The target is the methanogenesis regulatory protein FilR1 middle domain-containing protein from Methanolobus.

Target sequence: MKKSLLDVIFASGKRKNTLLLLREGSQEMKVLLQSMDTTRQALLPQLKILEENYLITRYGDTYELTPISKLIVNEMAPFVETLKVLDSNMDFWGERDLRFIPPELLDRIRELDPYQINEPAISNIHELNRDFTETSASSKCMCAVTNIFHPNFMELFALWTGNKVKITMVISEDLYNKLKTQNRDDFQQLLDNEYIRFKLYSKPFDFVYFALNDRCLLITMLRKDGWYDNKELISFSRSAINWGRNLLEYYEHSSTPITSID

Starting nanobody, numbered sequentially along the chain: EVQLVESGGGVVQPGGSLRLSCAASGFAVDLYYLYWYRQAAGIERELIASILSERVIFYVDSVKGRFTISRDNSENTMYLQMNSLRAEDTGLYYCAAENLLGVDDELYWGQGTLVTVSS

Computed backbone of the complex, before any changes:
């Protein structure tokens, strides 16, 4: 006996990945080889180690998890998935102020996978992400929780409402006060649009913005030191969009509709 | 009428400090997006710092940690505190302002103030 289960599982990438692949059900050797981009000669010794440790069973050329390894993999998979989300961009995550994310959603941060961290060119620093603006134009809904407007938002709102996109804007108290003071007539025109709804979030605003449509989630966060570094997170995955929708609901719950300017 | 007037430029030794001012009229500085740009000889103007709100402040890497953008609403003035100045910071410094809705699609510019860092 004699290596620990921790070593048996994690000391070999092939053993770790075999267990993760079998989480979906039994798999033939050829599927395992293709999934791990390896050879039978390289994989077979590892499968024998797993079998000898009672973690998999073999039936012909088909492998499956044992009941005890199902227990292990059910705990291991969420942990490995969380590491995957963080590892690829650890410098980004280590510098972010994450306080705007409620604890229950932070515990599910793995649901953002896959995602990208973009840093737009300085010439485009204040423009909304183009993938987001274009996918919004073909979506049923665009929703944002934001402390700022982008300079071209009037043009974007015209495009989106012309395509019958329903727009929900949850705005900070600071942004609301600026709009009603500096841009009252234009803001009233937006409030009168049948496709646009504004809501006021009166609590502290500890981030720049996040937005989602039918196709993607876009997030711009502050650094821990309080500065903005022009980095944005974007994801096109269904799980990330669902995670973003739950985050939107969190902010909407504490927001009130804006139907007229005070 | 929107107007911006920079001041505070001058000649300074490497490692020195300067504070630039941008006095605004025709709008309140806390109601506009505010920027500092820099233009070195033979190069196009480049953004170096912006303040969109009290919580949304940006600096380019070359000035981060050395320069601080701020504003004083009672004086209706934006500032750029420049510390640890280097020769490559030499240039003409402009302040700029932008309506947050982008109604006119224009940046309003000051005339610029010259900063020279030389030993």
């Amino acid at each position: 006996m004699k290596k620990s289960l921790l070593d048996v599982i994690f000391a070999s990438g092939k053993r770790k990945n075999t267990l993760l692949l079998l989480r979906e059900g039994s798999q033939e050797m050829k599927v395992l080889l293709q999934s791990m981009d390896t050879t039978r000669q390289a994989l077979l010794p590892q499968l024998k180690i797993l079998e000898e440790n009672y973690l998999i069973t073999r039936y012909g050329d088909t492998y499956e998890l044992t009941p005890i390894s199902k227990l292990i993999v059910n705990e291991m998979a969420p942990f490995v998935e969380t590491l995957k989300v963080l590892d690829s961009n650890m410098d980004f995550w280590g510098e972010r102020d994450l306080r705007f994310i409620p604890p229950e959603l932070l515990d599910r941060i793995r649901e953002l996978d896959p995602y990208q961290i973009n840093e737009p060119a300085i010439s485009n620093i204040h423009e909304l992400n183009r993938d987001f603006t274009e996918t919004s134009a073909s979506s049923k809904c665009m929703c944002a929780v934001t402390n700022i407007f982008h300079p071209n938002f009037m043009e974007l709102f015209a495009l989106w409402t012309g395509n019958k996109v329903k727009i929900t804007m949850v705005i900070s108290e600071d942004l609301y006060n600026k709009l009603k003071t500096q841009n009252r007539d234009d803001f009233q025109q937006l409030l009168d649009n049948e496709y646009i709804r504004f809501k006021l979030y009166s609590k502290p605003f500890d981030f720049v913005y996040f937005a989602l449509n039918d196709r993607c989630l876009l997030i711009t966060m502050l650094r821990k030191d309080g500065w903005y570094d022009n980095k944005e997170l974007i994801s096109f995955s269904r799980s990330a969009i669902n995670w973003g929708r739950n985050l939107l609901e969190y902010y909407e719950h504490s927001s009130t509709p804006i139907t007229s300017i005070d | 009428e929107v107007q911006l007037v920079e001041s505070g430029g001058g000649v300074v030794q490497p490692g020195g400090s300067l504070r630039l001012s941008c006095a605004a009229s025709g709008f309140a500085v806390d109601l506009y997006y505010l920027y500092w740009y820099r233009q070195a000889a033979g190069i196009e103007r480049e953004l170096i710092a912006s303040i969109l709100s009290e919580r949304v402040i940006f600096y380019v890497d070359s000035v981060k940690g050395r320069f601080t953008i701020s504003r004083d609403n009672s004086e209706n003035t934006m500032y750029l505190q420049m510390n640890s100045l280097r020769a490559e910071d030499t240039g003409l410094y402009y302040c700029a302002a932008e309506n947050l809705l982008g109604v006119d699609d224009e940046l309003y510019w000051g005339q610029g103030t010259l900063v020279t860092v030389s030993s």

The structures and binding effects described here are computed predictions, not experimental measurements.

## Design 1

What happens when the starting nanobody takes S50→K, Y59→W and L100→Y together?

Computed binding goes down, so the start remains the incumbent, the best design so far. Originally, binder S50 hydrogen-bonds to target H126, while Y59 and L100 rest against target W227 and K178 respectively. The variant cannot be placed reliably. All three replacements are larger, so crowding is plausible, but no single change can be blamed.

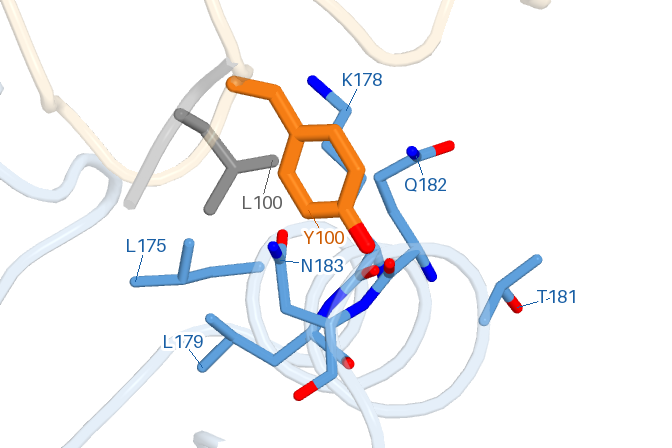
L100→Y is overlaid on the earlier pose near target K178 and Q182, with the old side chain gray, the new one orange and target residues blue. Each close-up shows one of several predicted models, with close polar atoms joined by dashes; the discussion ignores those that don't recur across predictions.

## Design 2

How does L101→H, in the binder's CDR3 loop, fare?

Predicted binding is reduced, and leucine stays. L101 nestles among target F149, M154, L179 and N183, a largely hydrophobic group. No dependable pose emerges with histidine, whose polar ring probably suits these surroundings less well.

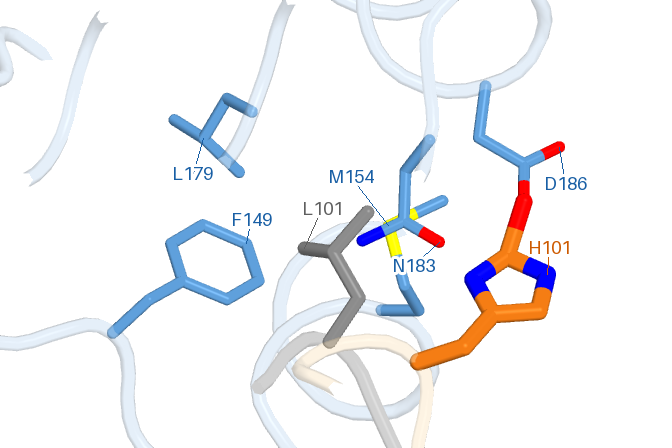
L101→H is shown with target F149, M154, L179 and N183.

## Design 3

What does S53→R do in CDR2?

It lowers computed binding and is dropped. Binder S53 makes a hydrogen bond to target N147, whereas the arginine variant has no clear placement. A long, charged side chain may not fit where a short hydroxyl does.

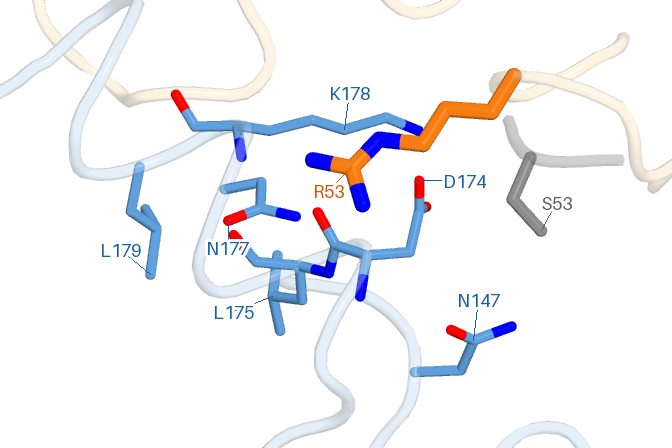
S53→R is laid onto the earlier pose beside target N147, D174 and K178.

## Design 4

What follows from combining F58→E in CDR2 with L100→H and L101→I in CDR3?

Predicted binding falls, and the incumbent stands. Binder F58 lies against target I122, I125, Y228, D229 and N230, while the two leucines meet target K178 and the patch around F149. The new arrangement is uncertain. Putting a charge in place of the phenyl ring could be costly, though its effect cannot be separated from the other two.

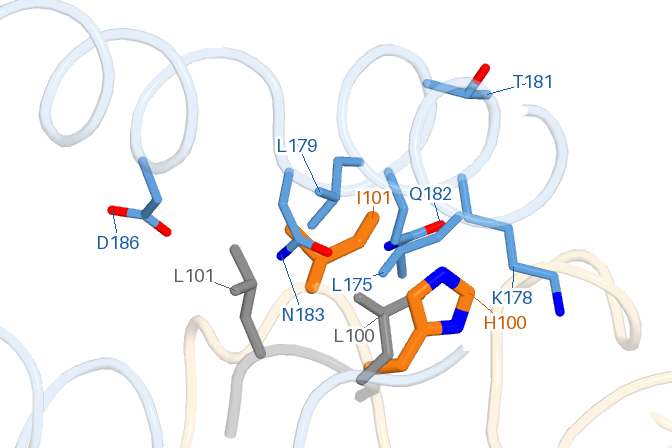
L100→H and L101→I are superimposed on the earlier pose near target K178, L179 and N183.

## Design 5

Which way does Y32→A, in CDR1, move the prediction?

Computed binding goes down, so alanine is not kept. The binder's tyrosine leans on target Q182, and without it the complex is not modelled with confidence. A methyl group is probably too short to maintain that contact.

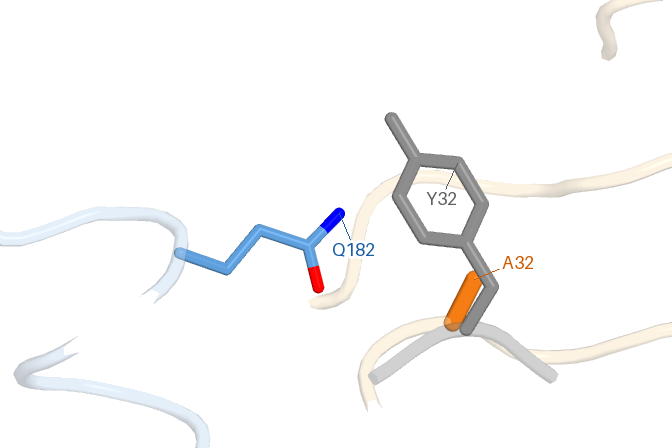
Y32→A appears beside target Q182.

## Design 6

What is the effect of Y32→W at the same position?

Predicted binding is improved, making this design the incumbent. Tryptophan preserves the packing against target Q182 and adds a hydrogen bond to it. Taken with the alanine result, this suggests that the site rewards a broad aromatic side chain that can also make a polar contact.

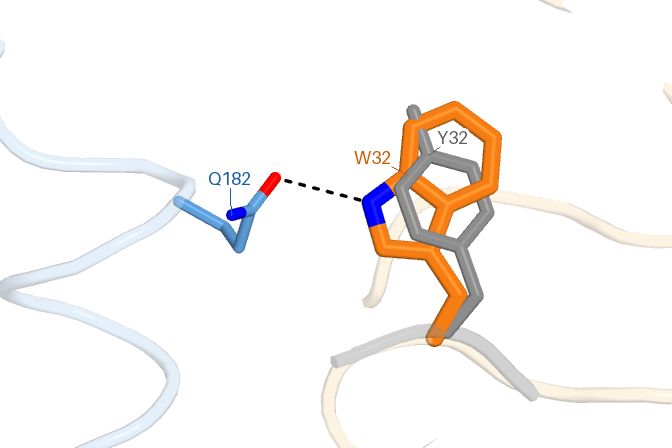
Y32→W is drawn with target Q182.

## Design 7

With W32 in place, how does N99→F in CDR3 compare?

Computed binding is essentially unchanged, and the incumbent keeps N99. Its hydrogen bond to target N183 gives way to phenylalanine packing against target Q182 and N183. Binder L100 gains packing and a backbone hydrogen bond with Q182, while binder L31 loses touch with that residue. The gains and losses may simply cancel.

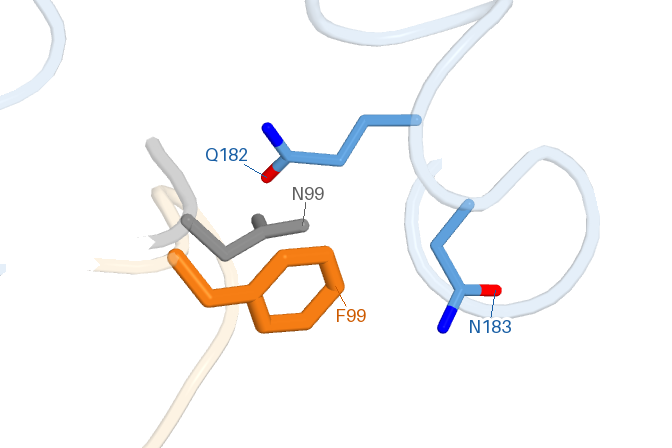
N99→F is shown next to target Q182 and N183.

## Design 8

What comes of L52→V in CDR2?

The change reduces predicted binding and is set aside. Binder L52 contacts target H126 and I148, and its backbone hydrogen-bonds to target K178. The valine variant finds no trustworthy pose. Although still hydrophobic, valine is shorter and branches closer to the backbone, so reach and shape seem to matter here.

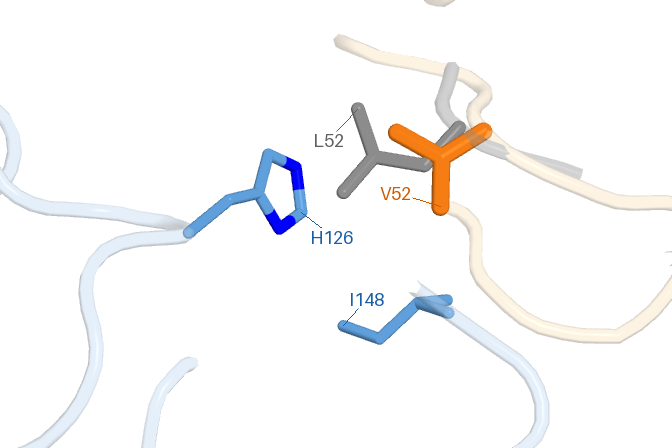
L52→V appears with target H126 and I148.

## Design 9

How does the binder respond to S53→Y?

Computed binding drops sharply, and serine remains. In the incumbent, S53 only grazes target N147, D174 and K178, and with tyrosine the binder's placement is unresolved. As with arginine, the likely difficulty is space: a residue can make little contact and still have no room to grow.

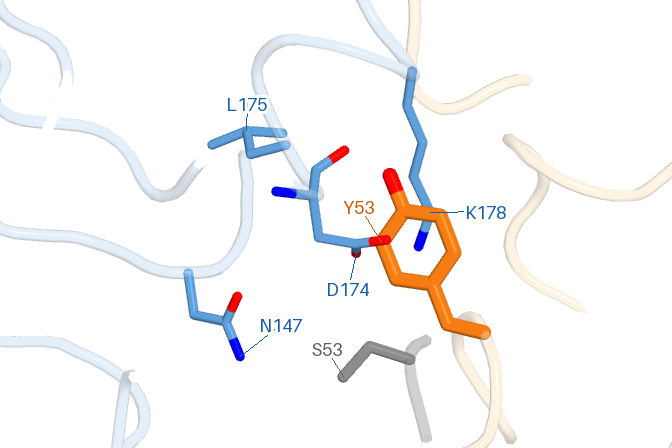
S53→Y is overlaid on the earlier pose among target N147, D174, L175 and K178.

## Design 10

What happens with E54→P in CDR2 plus E98→L and D104→L in CDR3?

Predicted binding is greatly improved, and all three changes enter the new incumbent. Binder E54 and D104 have no stable target contacts, but P54 brushes target D174 and L104 settles against target P151. L98 retains the glutamate's contact with P151.

Nearby, binder G102 gains a backbone-to-backbone hydrogen bond with target N152, and binder V103 packs against the same residue. A close approach of like charges, binder R71 and target K178, also disappears. Leucines plausibly suit the nonpolar ring of P151 better than acids do, but the gain belongs to the three changes as a set.

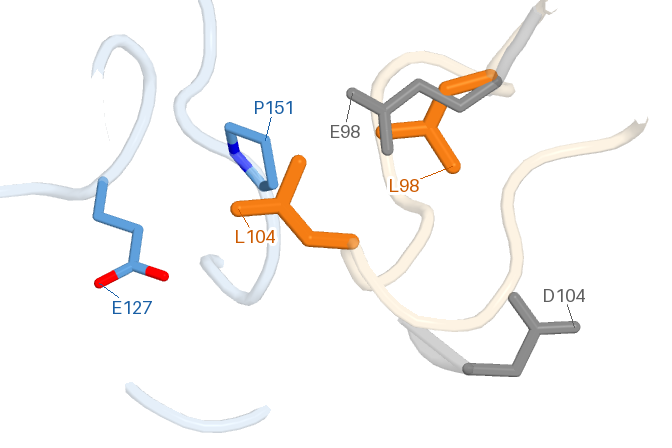
E98→L and D104→L are shown near target E127 and P151, with the old binder laid onto the new pose.

## Design 11

Where does Y33→L, in CDR1, leave the design?

Computed binding ends up far below the incumbent's, so tyrosine is retained. Binder Y33 hydrogen-bonds to the backbone of target F149. Leucine's side chain cannot make that bond and lacks the ring, which may explain why no convincing complex is predicted.

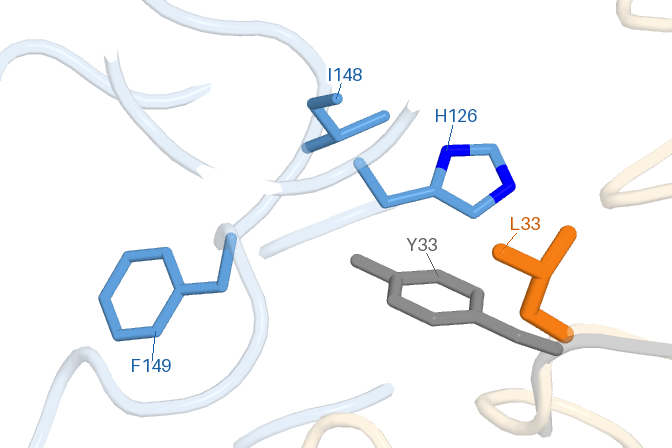
Y33→L is placed on the earlier pose beside target H126, I148 and F149.

## Design 12

How do L31→V and Y35→L in CDR1 work out alongside S50→F in CDR2?

Together they reduce predicted binding substantially, and none is carried forward. V31 keeps the leucine's contacts with target K178 and Q182 but loses T181. L35 gives up the tyrosine's faint contact with target H126, while F50 presses on target I125 and H126, where serine only skims H126.

Binder Y33, I57 and L104 gain packing on target P151, W227 and H126 respectively. However, binder L52 loses its contact with H126 and its backbone hydrogen bond to K178, and the bond between binder G102 and target N152 goes too. The added packing apparently fails to offset these losses, though which change causes them is unknown.

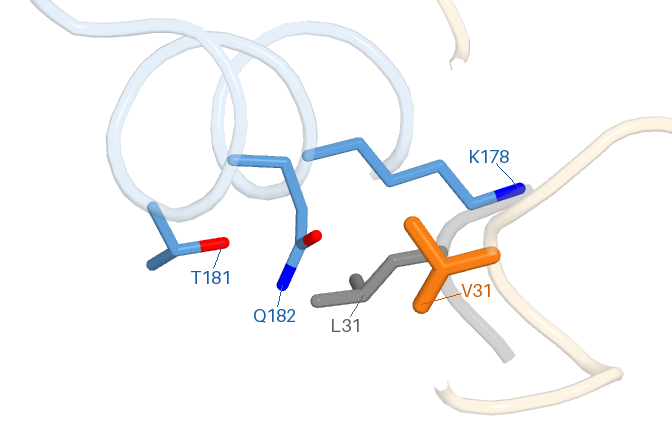
L31→V is drawn with target K178, T181 and Q182.

## Design 13

What does F27→M do in CDR1?

Predicted binding stays about level, and the incumbent holds. Neither side chain makes lasting contact with the target. Elsewhere, binder L47 picks up target I125 and binder L100 picks up target L175, so extra contacts need not mean a better design.

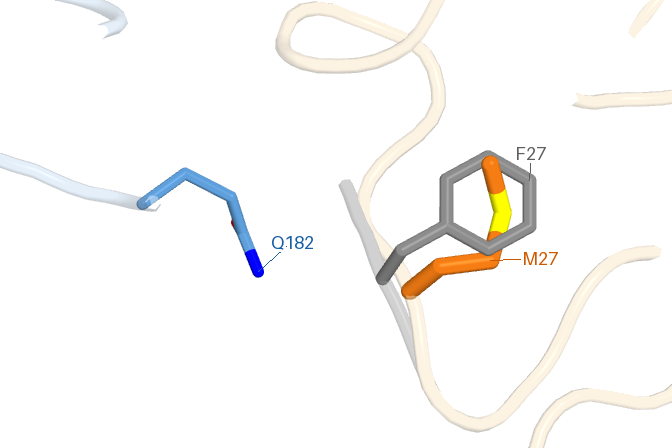
F27→M is shown with target Q182.

## Design 14

What results from S53→D and I57→V in CDR2, together with G102→N in CDR3?

Computed binding goes down steeply, and the set is discarded. In the incumbent, S53 sits lightly against target N147, D174 and K178, while I57 and G102 form backbone-to-backbone hydrogen bonds with target Y228 and N152 respectively. The variant's pose is too uncertain to interpret. Aspartate might repel D174, or losing glycine might restrict the loop, but neither idea is tested alone.

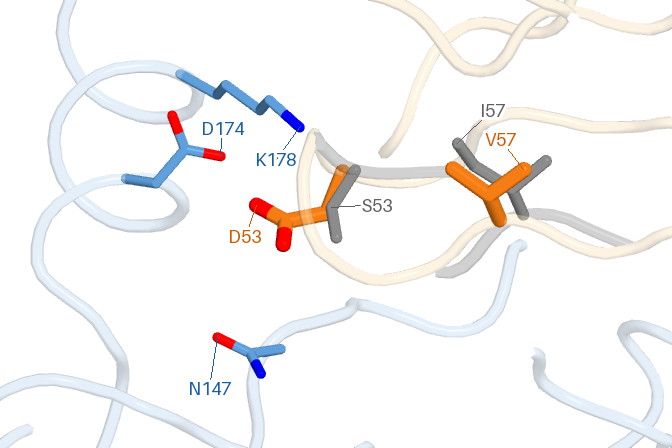
S53→D and I57→V appear with target N147, D174 and K178.

## Design 15

How does P54→T in CDR2 compare with the incumbent?

Predicted binding is reduced, so proline stays. Its glancing contact with target D174 is absent with threonine. So small a contact hardly explains the result, and proline may instead help by holding the loop in shape.

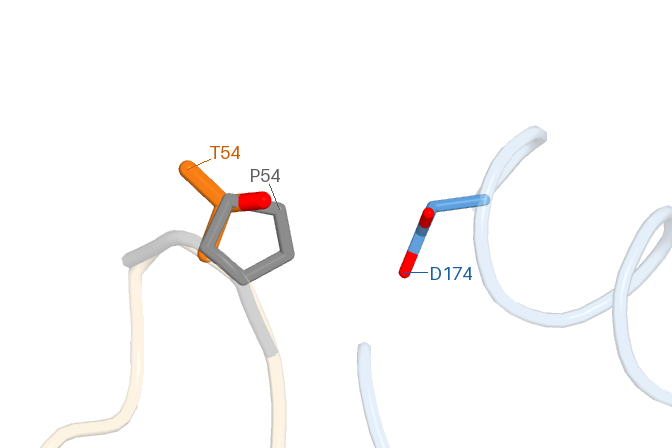
P54→T is shown beside target D174.

## Design 16

What is the effect of L100→V in CDR3?

Computed binding goes up, and the valine design becomes the incumbent. L100 touches target F149, K178 and L179, whereas V100 keeps only K178, which binder Y33 now also contacts. The contacts alone do not explain the gain. A compact side chain may let its neighbors settle better, an idea consistent with the tyrosine and histidine designs, although both carry other changes.

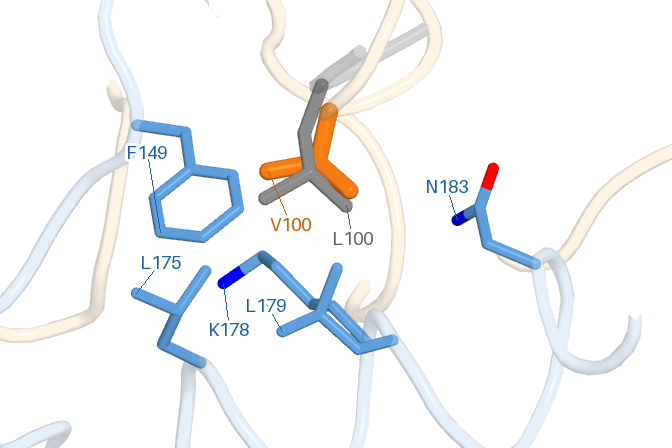
L100→V is drawn among target F149, L175, K178, L179 and N183.

## The resulting nanobody

Design 16 ranks best overall, with predicted binding far above the start and a confidently modelled interface. It carries Y32→W, E54→P, E98→L, L100→V and D104→L.

Final sequence: EVQLVESGGGVVQPGGSLRLSCAASGFAVDLWYLYWYRQAAGIERELIASILSPRVIFYVDSVKGRFTISRDNSENTMYLQMNSLRAEDTGLYYCAALNVLGVLDELYWGQGTLVTVSS

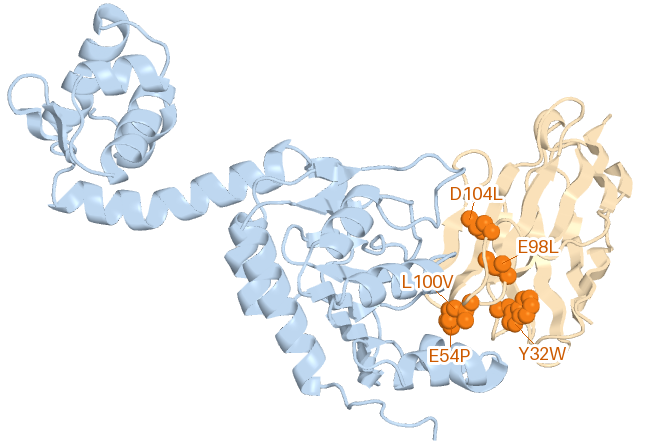
The whole final complex shows the target in pale blue and the binder in pale orange, with side chains that differ from the start as orange spheres.

## What this target wants

In CDR1, the predictions favor aromatic residues that can hydrogen-bond: W32 to target Q182, and Y33 to the backbone of target F149. In CDR2, they favor leucine at 52 against target H126 and I148, a small neutral serine at 53, and proline at 54. Binder V56 through V60 supply hydrophobic packing around target I122, W227 and Y228, along with a backbone bond from I57, though none is tested singly.

In CDR3, the preferred pattern is compact valine at 100, leucine at 101 in the target's F149, M154 and L179 patch, and leucines at 98 and 104 against target P151. That pair is supported only as part of a combined change, which also brings the backbone bond from binder G102 to target N152.

The predictions argue against bulk at binder position 53, a polar ring at 101, and shorter side chains at 32, 33 or 52. They also disfavor combinations that enlarge position 50, put a charge at 58, or gain packing at the expense of backbone hydrogen bonds.